# A minibinder along the helices of a plasmid stabilization protein

A tyrosine stands on one helix of the target, offering both a flat ring for nonpolar contact and a hydroxyl for hydrogen bonding. The target is a plasmid stabilization system protein from Planctomycetia, and its partner here is an 84-residue minibinder. All structures are computed, and every effect on binding comes from calculation rather than experiment.

Target sequence: MSFRLNVTNRARDDITRNASWWAENHSLDEALTWYDSVYDQLNELLAFPESHGLAAENDAFPYELREKLVGGKKRTYRAIFTIEGAEIRVLTIRRAAQRAITPDDA

Starting binder: SKTKKRKIYNIFKTMTDIRYYQSLFENNLNSSGGLLLAIALTIIALKIKLKAAKKAFKKFIKENPEFAKPNGADEDAGPDGADD

Co-folded model of the target and the binder:
């Protein structure tokens, strides 16, 4: 099965806000490294999307949620995604310390 | 300065928008099988534009060191905070 990646508007906004934070609070080089790493790691979902574990929020959603850790060891983020047919839909990028999402947040 | 946050944000927003359109055209190329040359040239142009945007961003910060990273960042909070 060939998958396609859909990074939703919410997830794109999350990436933009977090990359800007890295640039302001660390360095531009760290921000660009984080930014590129996140997109590389999202593209890794195309190979074996079902190998990534269920998100902690899974039971609160009417569909299956999975997560992949992204961003690197210094600052770990959760890429929360669902698989629908051949589409991998990345719903949001959140820090591990952020509150659990709900269906209304997605 | 206060406009520093806005300029940095807008640059990342632009880069993210470029990646979005790149993904749209790549999905059409993979799924349609049809408009090979036009789609392929568009994907190549978007890759070049993204690379140019990154290069311009690095040059901008190098030439304007006042936009370099400030001290005292809250490394655990991030922009959204723990309770957001």

That tyrosine is the target's Tyr35. The binder's first helix meets it with Phe12, Met15, Thr16 and Arg19, while a second helix reaches the target's Leu28 and Leu32. A long, acidic tail loop runs past the target's Trp21 and several arginines.

Every mutation is in the binder. Each round is compared with the working design, the best so far, which changes only when a variant beats it.

## The tail loop and the first helix

Round 1. How does p.Glu75Ile rate as a modification to binding?

Result: Beneficial, most likely, with a large predicted gain.

In the tail, Glu75 makes a backbone hydrogen bond to the target's Arg75. Isoleucine keeps it and adds a nonpolar contact with the target's His26. The first helix also shifts: Ile8 gains the target's Ala23 and Glu24, and Phe12 gains its Leu28, while Tyr9 and Ser23 lose contacts. The benefit may therefore reflect the overall fit as much as the new side chain. This variant becomes the working design.

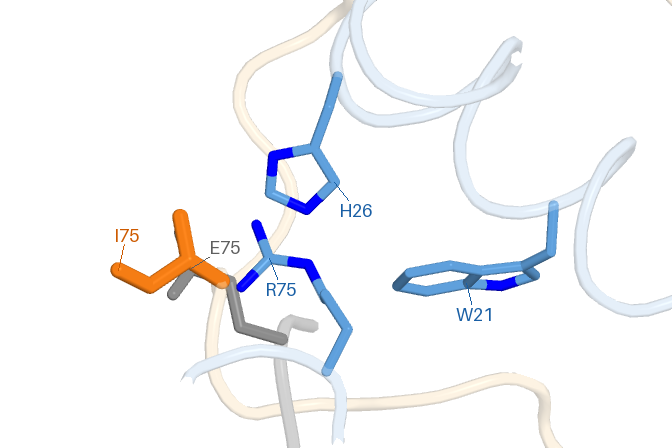
The p.Glu75Ile site, with the old side chain in gray, the new one in orange, and target Trp21, His26 and Arg75 in blue. Throughout, dashed lines are the polar contacts of just the one model drawn; the text follows the consensus of the predictions, so the two can differ.

Round 2. Is binding to the target enhanced by p.Tyr20His?

Result: No, it is predicted to be greatly diminished.

Tyr20, on the first helix, rests against the target's Arg12, and aromatic rings are good partners for arginine. Histidine offers a smaller, more polar ring. This variant has no reliable pose, however, so we cannot trace the loss to that contact.

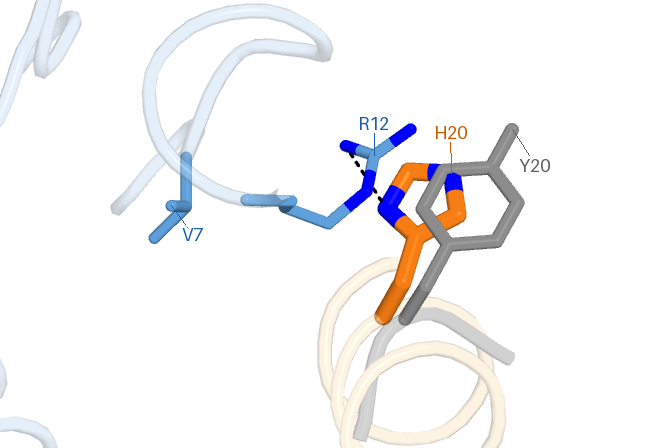
The p.Tyr20His site with target Val7 and Arg12.

Round 3. Is p.Asp76Ala a gain-of-affinity substitution?

Result: No, it sharply reduces predicted affinity.

Tail residue 76 hydrogen-bonds through the backbone to the target's Arg95, before and after the change. Next door, Ile75 loses its bond to the target's Arg75 and picks up its Trp22. These modest changes do not readily explain so large a drop.

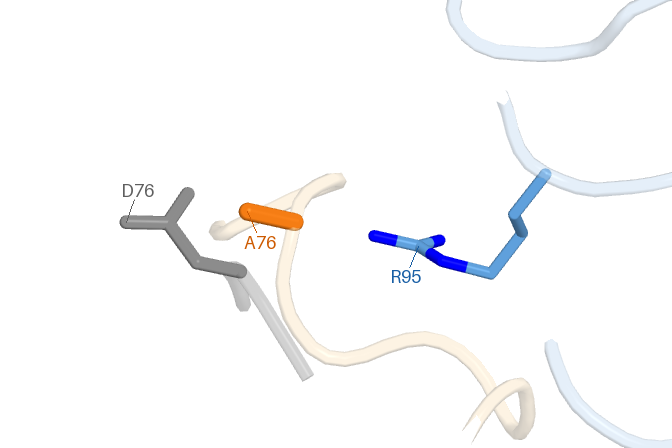
The p.Asp76Ala site with target Arg95.

Round 4. Is the effect of p.Ile8Leu/p.Phe12Met/p.Ile75Asp on affinity positive, negative or null?

Result: Strongly negative, by prediction.

In the working design, Ile8 lies against the target's Ser20, Ala23 and Glu24, and Phe12 fills a largely nonpolar patch between two target helices. The variant reshapes the former, removes the ring of the latter and puts a charge where Ile75 meets the target's His26. No dependable pose emerges, and the blame cannot be divided.

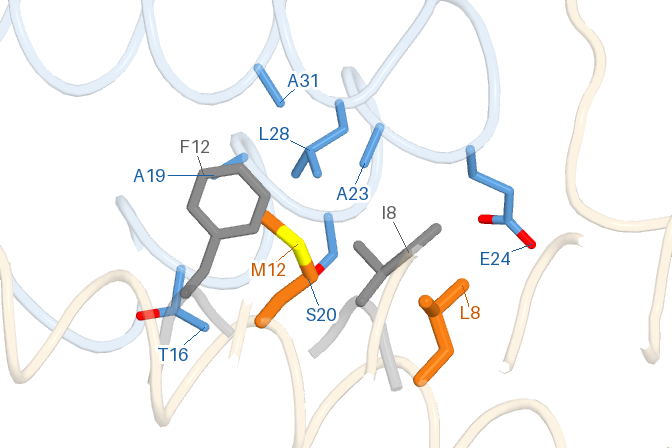
The p.Ile8Leu and p.Phe12Met sites, with target residues including Ala19, Ser20, Ala23 and Leu28.

## The end of the first helix and the tip of the tail

Round 5. What does p.Asn27Asp do to binding?

Result: Nothing notable; predicted binding holds steady.

Asn27 only grazes the target's strand residues Arg4 and Leu5. Aspartate forms a salt bridge with that arginine, while binder Ile75 loses its backbone bond. A bridge at the edge of an interface competes with water, which may be why it earns so little. We keep Asn27.

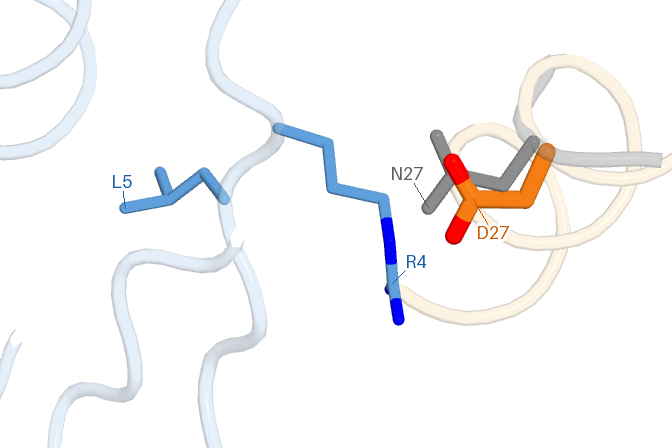
The p.Asn27Asp site with target Arg4 and Leu5.

Round 6. Does p.Ala82Glu give better affinity than the working design has?

Result: No, the computed affinity is about equal.

Near the tail's tip, Ala82 brushes the target's Arg94, Gln98 and Arg99. An acid might seem suited to those arginines, but the glutamate finds no lasting partner. A nearby opposite charge does not guarantee a salt bridge.

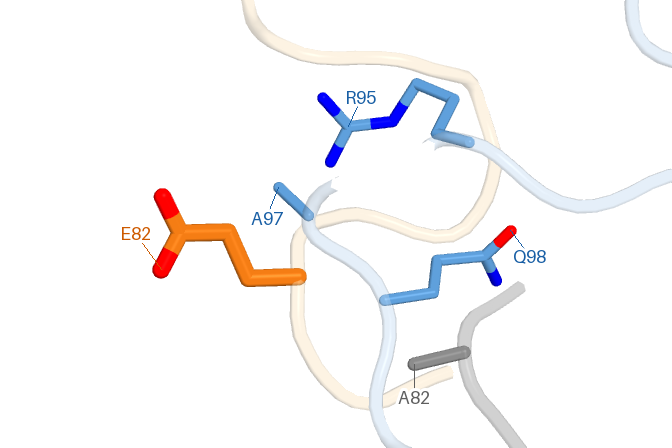
The p.Ala82Glu site with target Arg95, Ala97 and Gln98, the old binder laid onto the new pose.

Round 7. How should we rate p.Asp84Asn?

Result: Harmful, most likely, with a large predicted loss.

The binder's terminal Asp84 forms a salt bridge with the target's Arg10, though it also sits near the like-charged Asp14. Neutral asparagine gives up the bridge and merely skims the target's Gln98. On the first helix, Ile8 loses the target's Ala23 and Phe12 its Leu28, although other contacts appear. The charge may help hold the tail, and with it the wider pose.

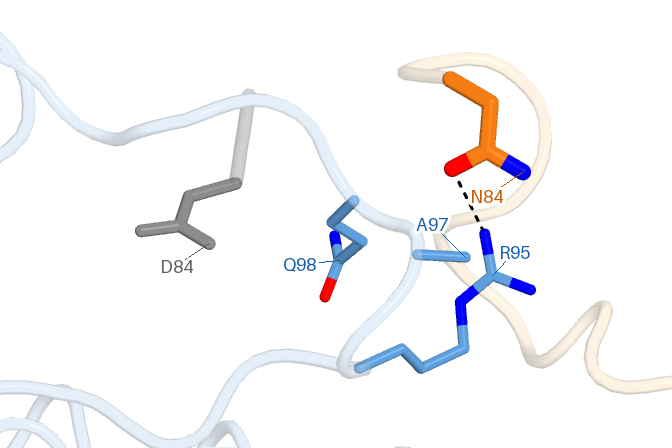
The p.Asp84Asn site with target Arg95, Ala97 and Gln98, the old binder laid onto the new pose.

## The middle of the first helix

Round 8. Does p.Phe12Ser enhance binding?

Result: No, modelled binding is greatly diminished.

Phe12 nestles among the target's Ala19, Ser20, Ala23, Leu28, Ala31, Leu32 and Tyr35. Serine is too small and polar to cover that surface, and the variant cannot be placed with confidence. Because this mutation comes alone, it supports the inference that the phenylalanine anchors the helix.

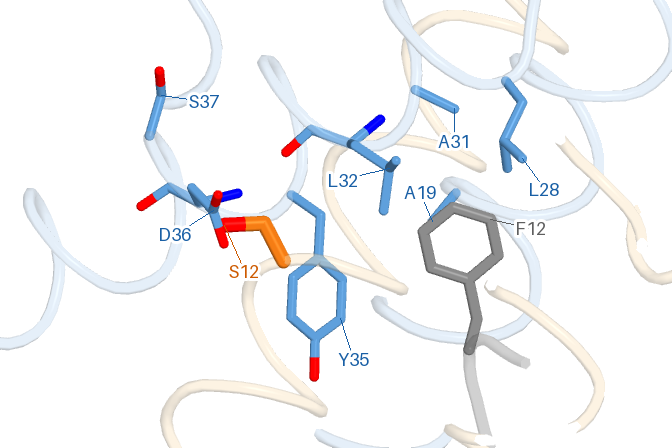
The p.Phe12Ser site with target residues including Ala19, Leu28, Leu32 and Tyr35, the variant laid onto the earlier pose.

Round 9. Does p.Thr16Ile/p.Asn27Ile/p.Gly81Phe bring a gain of affinity?

Result: No, it reduces predicted affinity severely.

Binder Thr16 touches the target's Arg12 and hydrogen-bonds to its Thr16 and Tyr35. Isoleucine is similarly branched but has no hydroxyl. Asn27 and the tail's Gly81, both only lightly engaged, become bulkier and nonpolar. Losing the hydroxyl is a plausible cause, but the pose is uncertain and no mutation is isolated.

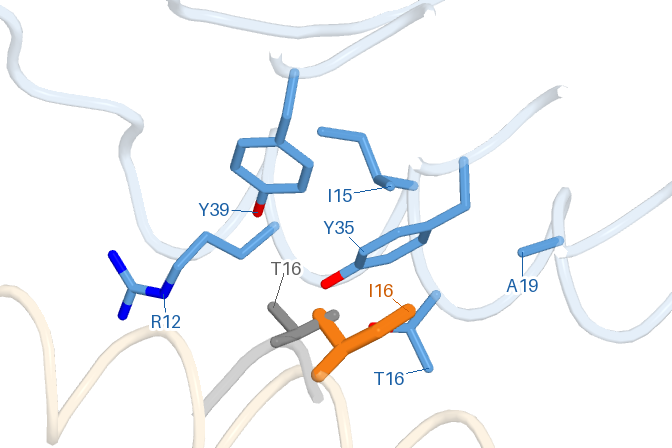
The p.Thr16Ile site with target residues including Arg12, Thr16 and Tyr35, the variant laid onto the earlier pose.

## Along the tail

Round 10. Is the effect of p.Ala82Val positive, negative or null?

Result: Essentially null, in the calculation.

Valine trades alanine's faint contacts for no steady contact at all, and binder Ile75 loses its backbone bond. There seems to be no pocket at position 82 to reward extra nonpolar bulk.

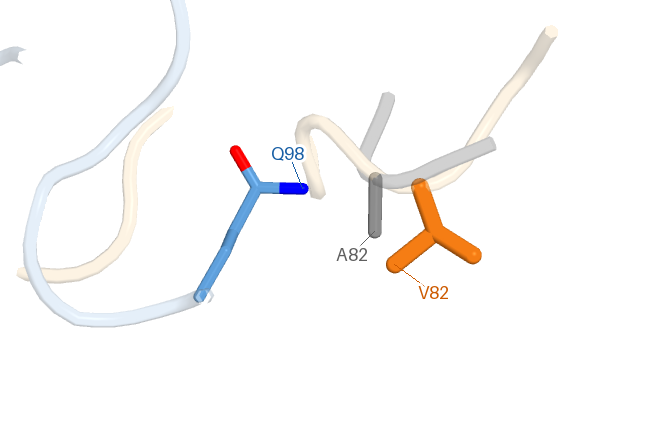
The p.Ala82Val site with target Gln98.

Round 11. What does p.Ala77Ile do to binding?

Result: Nothing notable; modelled binding stays level.

Ala77 sits loosely beside the target's Trp21 and Arg95. With isoleucine, the position makes a backbone hydrogen bond to that arginine. Such a bond needs no large side chain, and alanine makes it in the starting design.

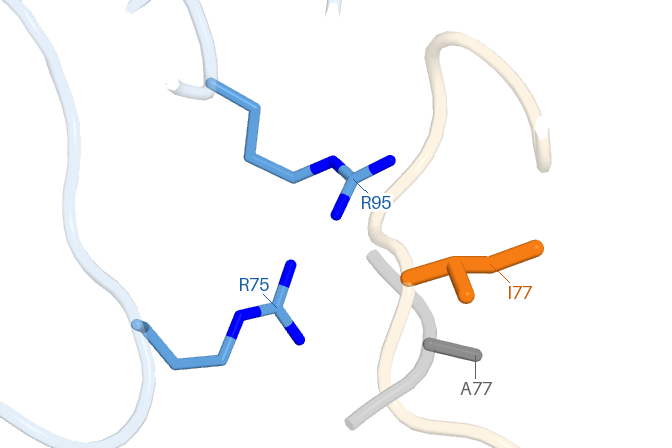
The p.Ala77Ile site with target Arg75 and Arg95.

Round 12. Does p.Ala82Asp improve on the working design's affinity?

Result: No, predicted affinity is far poorer.

Aspartate makes only a glancing contact with the target's Arg95. Farther off, Ile8 loses the target's Ala23 and Glu24, and Phe12 its Leu28, much as in round 7. Glutamate is tolerated here, so charge alone cannot be the reason. The drop accompanies a changed fit, but the local contacts do not say why.

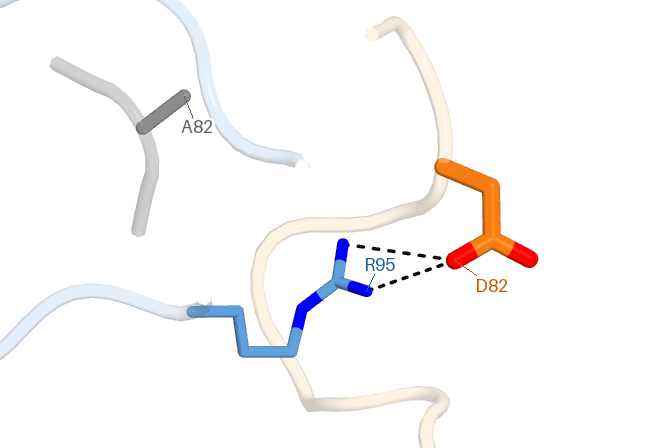
The p.Ala82Asp site with target Arg95, the old binder laid onto the new pose.

Round 13. How does p.Tyr20Gln/p.Phe57Leu/p.Gly78Val rate?

Result: Harmful, most likely, and by a wide computed margin.

Locally, each change looks attractive. Gln20 adds a hydrogen bond to the target's Arg12, Leu57 on the second helix reaches its Leu32 as well as Leu28, and Val78 in the tail leans on its Trp21 and Trp22. Yet Phe12 loses the target's Leu28 and Ala31, and Ile8 its Ala23. Peripheral gains may not repay a looser core, though we cannot tell which mutation is responsible.

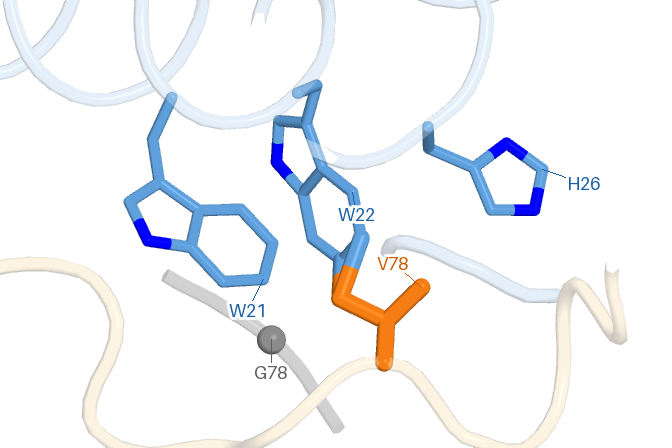
The p.Gly78Val site with target Trp21, Trp22 and His26, the old binder laid onto the new pose.

Round 14. Is binding enhanced by p.Asp74Tyr?

Result: No, it is predicted to be essentially unaltered.

Asp74 lies at the fringe of the target's Trp21 and His26, and tyrosine settles against neither ring. The tail gains a backbone bond at Ala77 and loses one at Ile75, perhaps an even exchange.

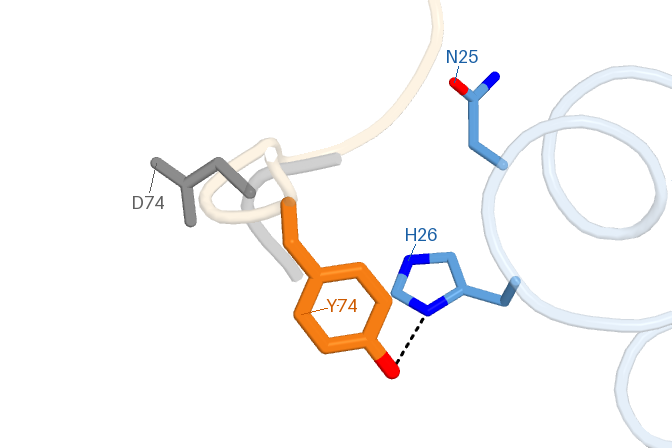
The p.Asp74Tyr site with target Asn25 and His26.

## The faces of the first helix, and the tail

Round 15. Is p.Tyr9Leu a gain-of-affinity substitution?

Result: No, predicted affinity is about unchanged.

Tyr9 leans on the target's Thr16, whereas leucine only brushes that residue and Ser20. The tail's backbone bonds also reshuffle. Although it lies just a helical turn from Phe12, this ring appears dispensable.

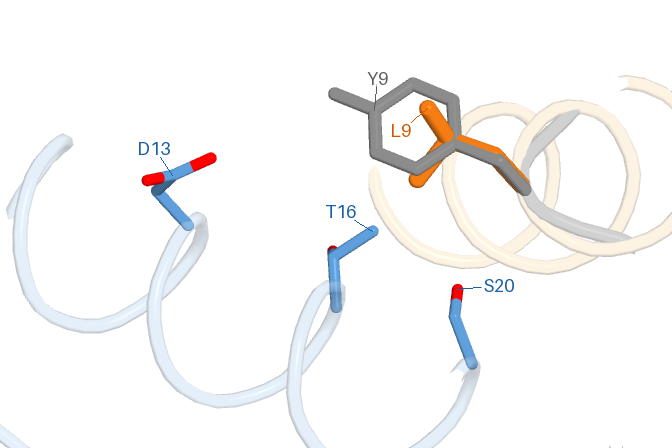
The p.Tyr9Leu site with target Asp13, Thr16 and Ser20.

Round 16. Is the effect of p.Lys7Leu/p.Ile75Glu/p.Asp76Ala positive, negative or null?

Result: Positive, a clear predicted gain.

Position 7, on the first helix, has no stable target contact as lysine or leucine. Restored Glu75 only skims the target's Trp21 and His26, and Ala76 its Arg95, both losing their backbone bonds. Phe12 loses the target's Ser20. The contacts do not explain the gain.

Leucine and alanine might favor a better binder conformation, but no mutation can take the credit. Notice that p.Asp76Ala alone fares badly in round 3, and that giving up Ile75 undoes round 1: context evidently matters. This variant becomes the working design.

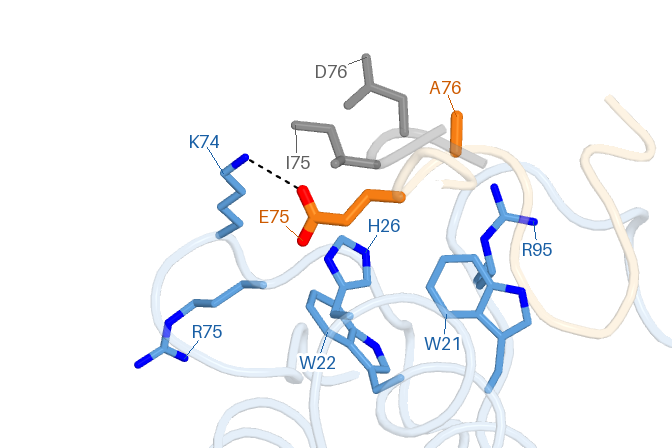
The p.Ile75Glu and p.Asp76Ala sites, with target residues including Trp21, His26, Arg75 and Arg95.

Round 17. What does p.Phe12Trp/p.Ser23Thr/p.Ala82Leu do to binding?

Result: It is predicted to weaken binding greatly.

Ser23 only grazes the target's Leu5, and Ala82 now has no steady partner, but Phe12 still occupies its nonpolar patch. Tryptophan may be too large for that space. With the mutations combined and no trustworthy pose, this remains an inference.

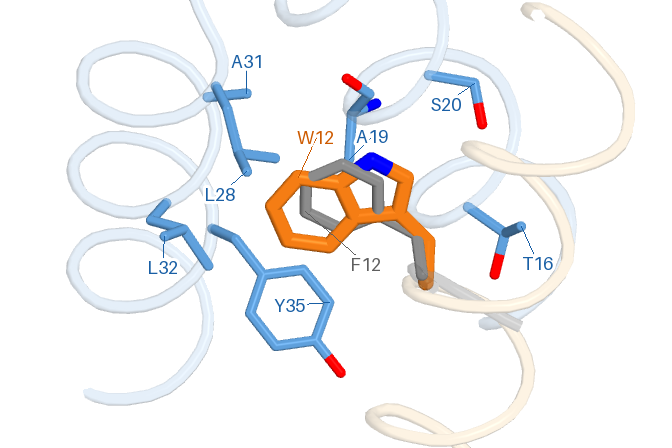
The p.Phe12Trp site with target residues including Ala19, Leu28, Leu32 and Tyr35.

Round 18. Does p.Tyr20His give better affinity than the present working design has?

Result: No, about equal predicted affinity.

Histidine keeps the contact with the target's Arg12 and adds a hydrogen bond, perhaps compensating for its smaller ring. The same mutation fares far worse in round 2, so tolerance here seems to depend on the rest of the binder. We keep Tyr20.

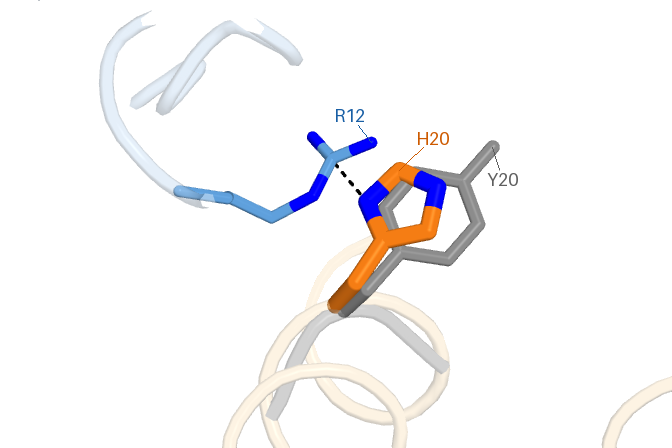
The p.Tyr20His site with target Arg12.

## The whole interface

The best design comes from round 16. It has a confidently modelled interface and far better predicted binding than the start. Since position 75 returns to glutamate, its net mutations are p.Lys7Leu/p.Asp76Ala.

Final binder: SKTKKRLIYNIFKTMTDIRYYQSLFENNLNSSGGLLLAIALTIIALKIKLKAAKKAFKKFIKENPEFAKPNGADEAAGPDGADD

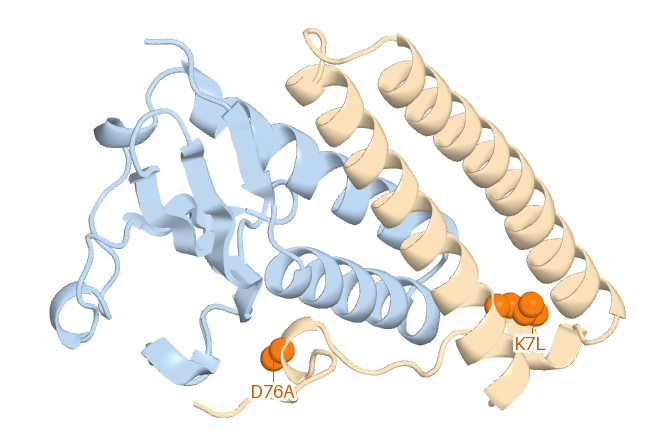
The final complex, with the target pale blue, the binder pale orange and the side chains that differ from the start as orange spheres.

What does this target want? The predictions favor phenylalanine at binder position 12, among the target's Ala19, Leu28, Ala31, Leu32 and Tyr35, with nonpolar Ile8, Met15 and Phe57 around it. They also retain a hydroxyl at binder position 16 for the target's Thr16 and Tyr35, a positive Arg19 for its Asp36, and a ring at position 20 for its Arg12. Of these, only positions 12 and 20 are tested singly.

In the modelled tail, Gly78 and Pro79 lie along the target's Trp21, and acidic Asp80 pairs with its Arg17. The predictions favor keeping Leu7, Glu75 and Ala76 together, and leaving the charge on Asp84.

They argue against a small polar residue at position 12, against aspartate at 82, and against combinations that loosen the first helix's nonpolar contacts. Extra bulk at 74, 77 or 82, or a new salt bridge at 27, brings no predicted reward.